Researcher: The target is an HTH merR-type domain-containing protein from Pseudomonas.

Target sequence: MKIGEVSKRTGVAASAIRYYEEQGLLEPSTRDANGYRHYAEAAVARLILVRDAQRLGFSLETIRGLFLQDGSCSKSLTIEQIDIRMDEIRQIEANLAMQREGLLRLRHVLEESLRSGAPVVCASVHRAESYRPEQNMITRNALHGR

Starting binder: MSAALRRLRRRARSAAISREMLRQIESLFEEFDDDPDASPEEEENFIDFIDFLIQQDEQKQRRRLLRSQ

Structure prediction before any mutation:
């Protein structure tokens, strides 16, 4: 398959296909008698996997690590990375929900202050938050002794 | 070139990415711009692809700085 056909079948721009090949994410193309690059069906299948994994938020480094020496994808490693990614997504969702609730309560406090003419006190702003931001932050002691 | 592509190209030029990555991204834009038959789907996928490259290299440069201590 020439690069133009691969691009149309996958929706991936030809320049991106060349970049993925350059990065070792695809099997190298071969040259035909006219010097045009040709990609095998296996390379097309891999390109679809790489494109889909990229859209799901996996890094190129992670994606590269999913392929075995024979060029096939490790199902068990992929499932492991999916579970890790799903856990990351759950944490992001919880944090965003906390932020949204905090903003809604802060807005309420400010609207009450504007309505009553009373100044906003720092303690009342803190108490209006629905969730403590520090509870989800990692600690800074990841390097023992640093 | 669409407004979205122009904004993305400007973002790449101001991003905290290596000069090598910026050169590659500029080449990718030029190659894409030379294809008059690009569909809206191909453009959307290309935008996602460039955004992905920028974010990847920004993270790589950040990790490099942290390792230098």
């Amino acid at each position: 398959m020439k690069i133009g056909e691969v691009s149309k079948r996958t929706g991936v721009a030809a320049s991106a296909i060349r970049y993925y090949e350059e990065q070792g994410l695809l099997e190298p193309s071969t040259r035909d008698a006219n010097g045009y690059r040709h990609y095998a069906e296996a390379a097309v299948a891999r390109l679809i996997l790489v494109r889909d994994a990229q859209r799901l938020g996996f890094s190129l480094e992670t994606i590269r690590g999913l392929f075995l020496q024979d060029g096939s994808c490790s199902k068990s490693l992929t499932i492991e990375q999916i579970d890790i990614r799903m856990d990351e997504i759950r944490q992001i969702e919880a944090n965003l929900a906390m932020q949204r609730e905090g903003l809604l309560r802060l807005r309420h406090v400010l609207e009450e202050s504007l309505r009553s003419g009373a100044p906003v006190v720092c303690a009342s702003v803190h108490r209006a938050e629905s969730y403590r931001p520090e509870q989800n932050m990692i600690t800074r002691n990841a390097l023992h002794g640093r | 070139m669409s407004a979205a592509l122009r904004r993305l190209r400007r973002r790449a030029r101001s991003a905290a990415i290596s000069r090598e990555m910026l050169r590659q991204i500029e080449s990718l834009f030029e190659e894409f711009d030379d294809d008059p038959d690009a569909s809206p789907e191909e453009e959307e996928n290309f935008i996602d692809f460039i955004d992905f490259l920028i974010q990847q290299d920004e993270q790589k440069q950040r990790r490099r700085l942290l390792r230098s201590q």

Modeller: All the structures and outcomes here are computed predictions, and none is a measurement.

Researcher: The first round makes E42Q and Q55Y in the binder. What happens?

Modeller: Predicted affinity rises, and this design becomes the reference. The starting binder has no reliable placement, but now Q42, on its third helix, hydrogen-bonds to target S7 and its backbone and rests against G11. Binder Y55 lies against target M137 and H144. An amide can both donate and accept hydrogen bonds, which may suit S7, though the two edits share the credit.

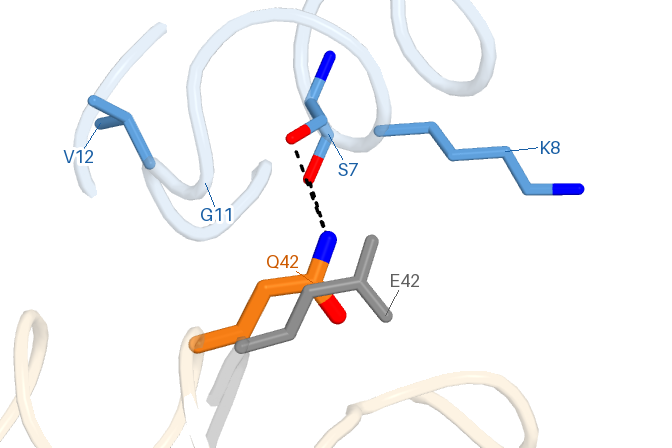
E42Q beside target S7, K8, G11 and V12, with the old side chain gray, the new one orange and target residues blue. Throughout, dashed lines are the polar contacts of just the one model drawn; a bond that most other predictions lack is treated as absent in the text.

Researcher: What about Q42Y with Q56R?

Modeller: Computed binding goes down sharply, and the reference stays. The edits replace the amide at target S7 and also Q56, which touches target S59 and hydrogen-bonds to the backbone of L60. The variant cannot be placed with confidence, and either edit could be responsible.

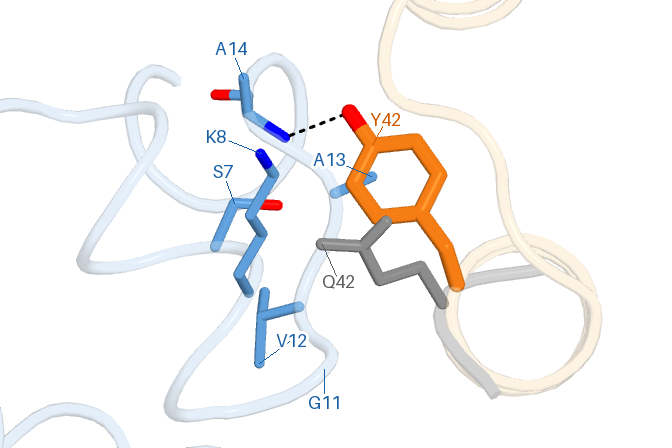
Q42Y with target S7, K8 and G11 to A14.

Researcher: And Q42F alone?

Modeller: It is predicted to bind worse, again without a dependable pose. Phenylalanine cannot make glutamine's side-chain hydrogen bonds to target S7. Since tyrosine also fares poorly, I infer that this spot prefers a slim amide to a ring. Q42 stays.

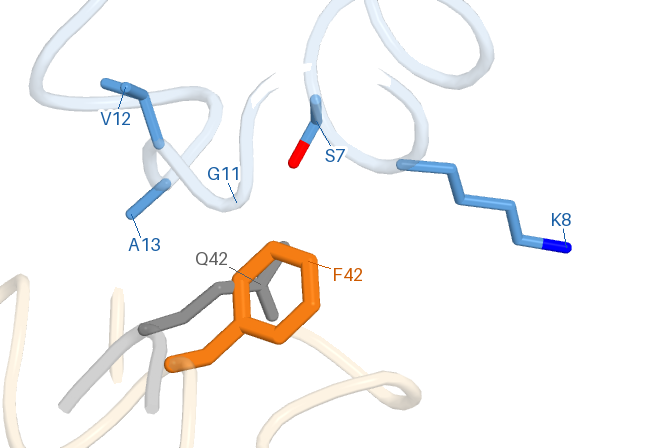
Q42F near target S7, K8, G11, V12 and A13.

Researcher: Next are M21D and E41R.

Modeller: The pair is inferior by the score and is dropped. In the reference, M21 on the second helix only grazes target Y19, while E41 sits against target G11. Arginine might be unwelcome near the target's K8 and R9, but the pose becomes uncertain and the edits cannot be separated.

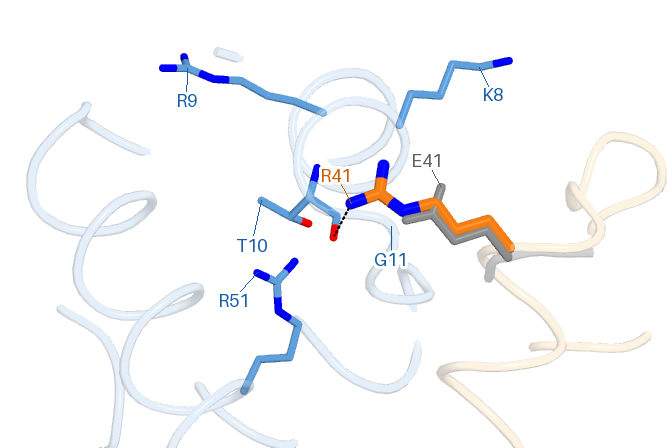
E41R with target K8 to G11 and R51.

Researcher: How do F46L and E58D fare?

Modeller: Predicted affinity falls, so neither is kept. F46 covers target A13, whereas E58 has no consistent partner. A smaller leucine may cover that alanine less well, but there is no trustworthy pose to check. Aspartate also favors helices less than glutamate, so E58D could contribute.

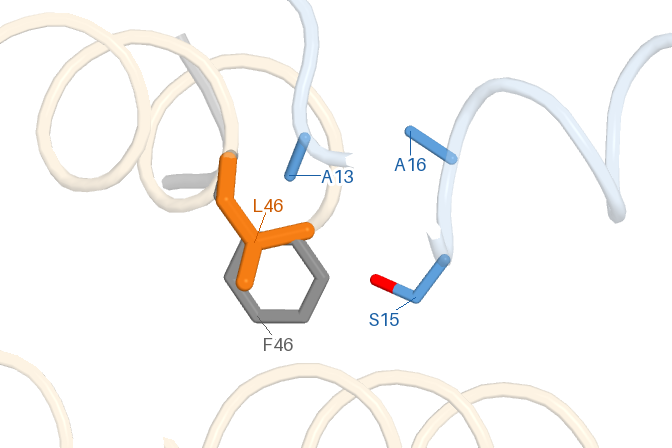
F46L beside target A13, S15 and A16.

Researcher: What does D48E do?

Modeller: It is predicted to be advantageous and joins the reference. D48 already forms a salt bridge with target R55. Glutamate keeps the bridge and also lies against the arginine, probably thanks to its extra methylene. On the second helix, binder Q24 gains a hydrogen bond to target Y19.

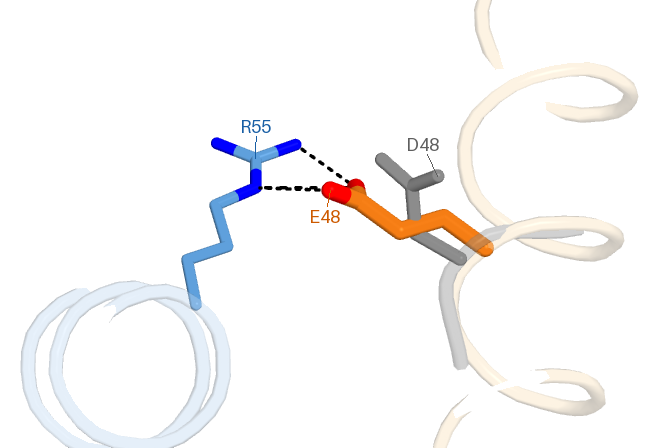
D48E and target R55.

Researcher: Then F49M?

Modeller: Computed binding goes down, and F49 is retained. Its ring contacts target A16, Y19 and Y20, and methionine reaches A16 and Y20 but misses Y19. Binder F52 picks up contacts with target G57 and F58, apparently without making up the difference in this design.

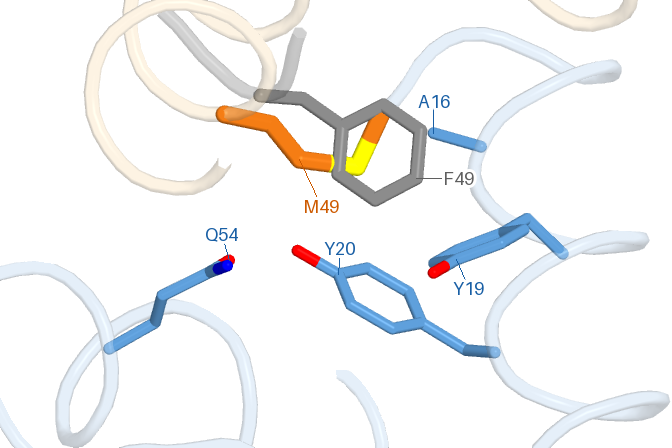
F49M among target A16, Y19, Y20 and Q54.

Researcher: What comes of Q24I?

Modeller: This variant is predicted to bind worse and is set aside. Isoleucine still touches target Y19 but cannot hydrogen-bond to it as glutamine does. Even with new contacts from binder F52 to target F58 and S59, the result suggests that the polar interaction is worth keeping.

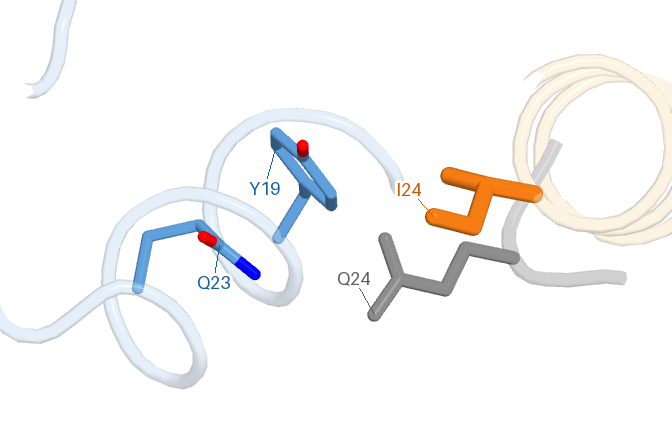
Q24I next to target Y19 and Q23.

Researcher: And D35W, in a binder loop?

Modeller: It is predicted to be severely damaging, and the binder loses its well-defined placement. D35 has no lasting contact with the target, so the contacts do not explain this. Perhaps the loop needs aspartate for its shape, or has no room for tryptophan. The reference is unchanged.

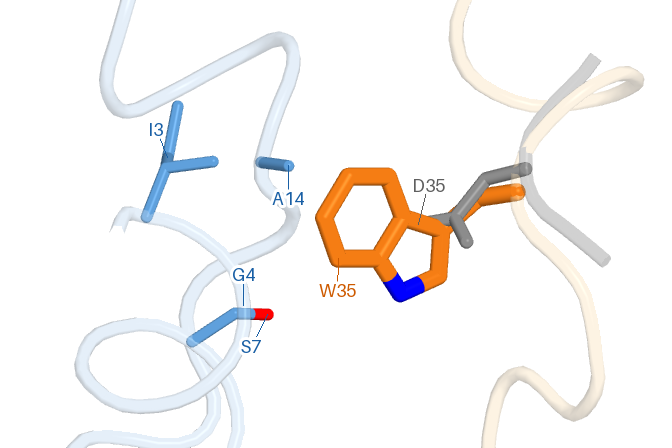
D35W with target I3, G4, S7 and A14.

Researcher: What about F46A by itself?

Modeller: Predicted affinity falls steeply, with no reliable pose left, so F46 stays. Alanine removes the ring that covers target A13. This single edit shows that the position matters, probably because a large side chain is needed to meet so small a target residue.

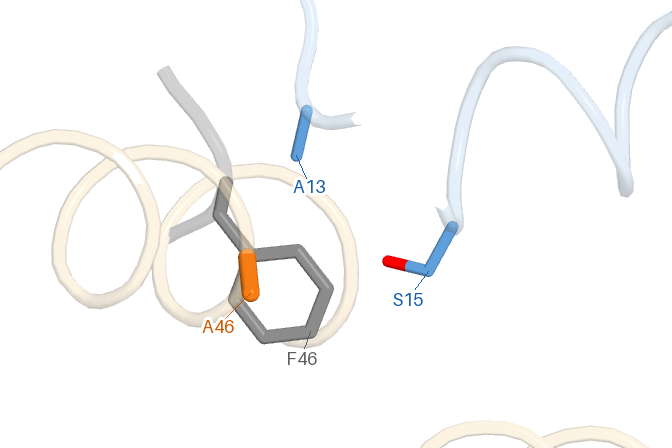
F46A near target A13 and S15.

Researcher: Now E31Y together with L53I.

Modeller: They are far inferior by the score and are discarded. E31 rests on target S15 and forms a salt bridge with R18, which tyrosine cannot replace. L53 leans on target Y19, and isoleucine's branching near the backbone could disturb that fit. The variant's pose is too uncertain to tell which matters more.

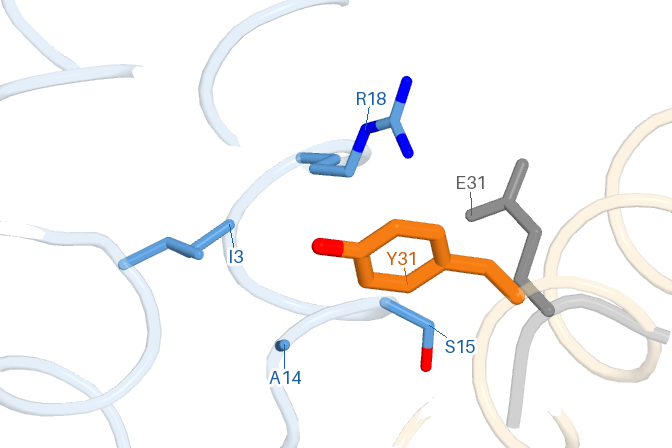
E31Y with target I3, A14, S15 and R18.

Researcher: What happens with F52S?

Modeller: Computed binding goes up substantially, giving a new reference. F52 lies against target Q54 and R55, while serine touches only Q54, and the binder shifts. Binder E41 now contacts target G11, Y55 reaches target R146, and Q56 hydrogen-bonds to the backbone of target G57. I infer that the ring was keeping the helix from settling, even though it made contacts of its own.

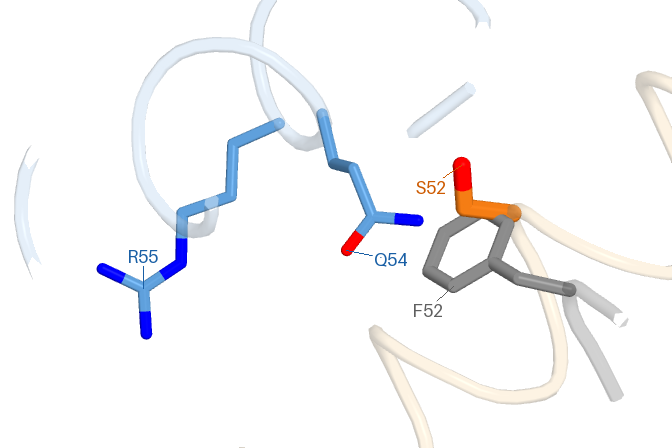
F52S beside target Q54 and R55.

Researcher: How about F46M and E48R?

Modeller: The combination is predicted to be damaging and is not carried forward. Methionine only brushes target A13, S15 and A16, where phenylalanine sits firmly on A13. R48 trades the salt bridge with target R55 for a nearby like charge, and binder Y55 loses target R146. Both looser packing and repulsion are plausible causes.

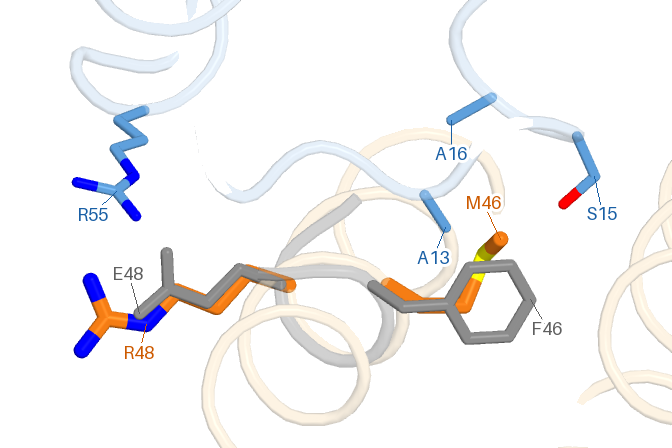
F46M and E48R with target A13, S15, A16 and R55.

Researcher: And D51E with Q59K?

Modeller: That design is superior by the score and becomes the reference. Q59 has no regular partner, whereas K59 forms a salt bridge with target E88, though it also approaches the positive R85. E51 makes no stable contact, giving up D51's backbone hydrogen bond to target R146, and binder Y55 leaves R146 too. The new bridge is a plausible source of the gain, but neither edit is tested alone.

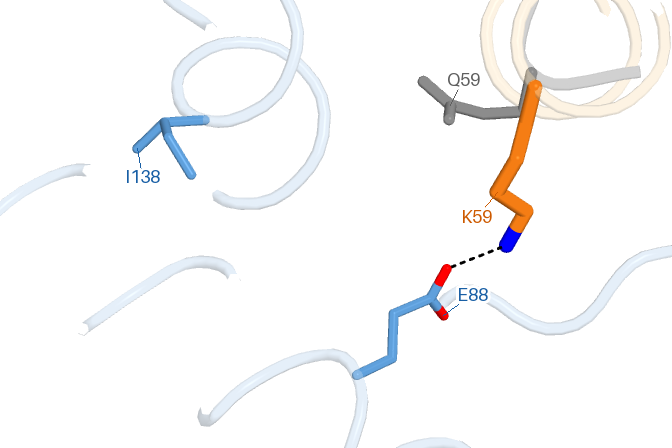
Q59K with target E88 and I138.

Researcher: What does F49M do in this reference?

Modeller: This time it is predicted to be tolerated, with essentially no change, and the reference keeps F49. Methionine again holds target A16 and Y20 and misses Y19. Binder Q42 gains target A13 and L53 gains target L60, while binder E31, N45 and F46 lose their packing on target S15, G11 and A13, respectively. The cost of removing the ring seems to depend on the surrounding design.

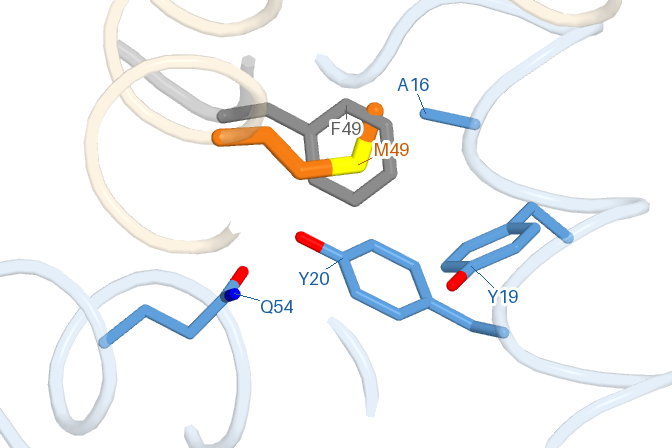
F49M with target A16, Y19, Y20 and Q54.

Researcher: What about Q24Y and Y55N?

Modeller: The variant is predicted to bind much worse, has no convincing pose, and is dropped. Q24 hydrogen-bonds to target Y19, and binder Y55 by now hydrogen-bonds to target R85. Tyrosine may be too bulky at 24, or asparagine too short at 55, and this round cannot distinguish them.

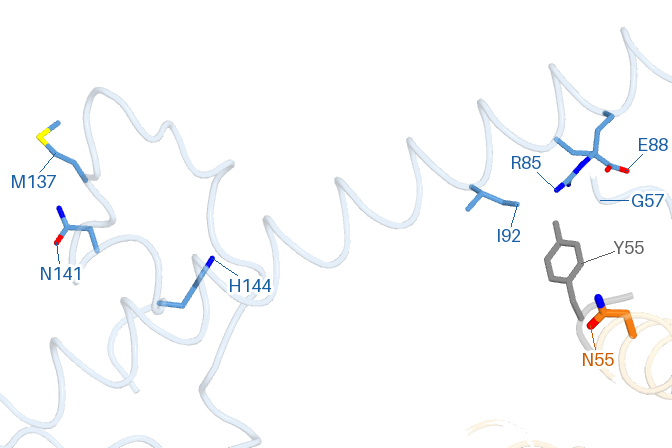
Y55N with target residues including G57, R85, E88 and M137.

Researcher: Which design is best overall?

Modeller: The reference from round 14, carrying E42Q, D48E, D51E, F52S, Q55Y and Q59K. It is far superior to the start by the score, and its predicted interface is confident.

Final binder: MSAALRRLRRRARSAAISREMLRQIESLFEEFDDDPDASPEQEENFIEFIESLIYQDEKKQRRRLLRSQ

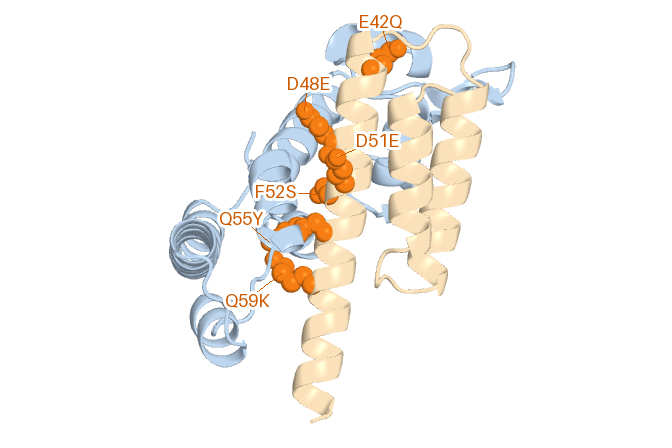
The final complex, with the target pale blue, the binder pale orange and side chains that differ from the start as orange spheres.

Researcher: So what does this target want from a binder?

Modeller: The predictions favor a hydrophobic center with polar partners around it. Binder F46 and F32 cover target A13, F49 spans target A16, Y19 and Y20, and L28 and L53 also meet Y19. Phenylalanine is the best-supported choice at 46, while 49 can accept methionine in some settings.

Around that center, they favor amides: Q42 at target S7, Q24 at target Y19, and Q56 at the backbone of target G57. Binder N45, never varied, hydrogen-bonds to the target's G11 backbone and R55. Position 52 does much better with a small serine than with phenylalanine.

The favored design also pairs opposite charges, with E48 at target R55, E31 at target R18, and K59 and R63 at target E88. Of these, only glutamate at 48 is supported by a single edit. Binder Y55 adds a hydrogen bond to target R85.

The predictions argue against rings at 42, isoleucine at 24, shrinking F46, tryptophan at loop position 35 and, less certainly, a positive charge facing target R55.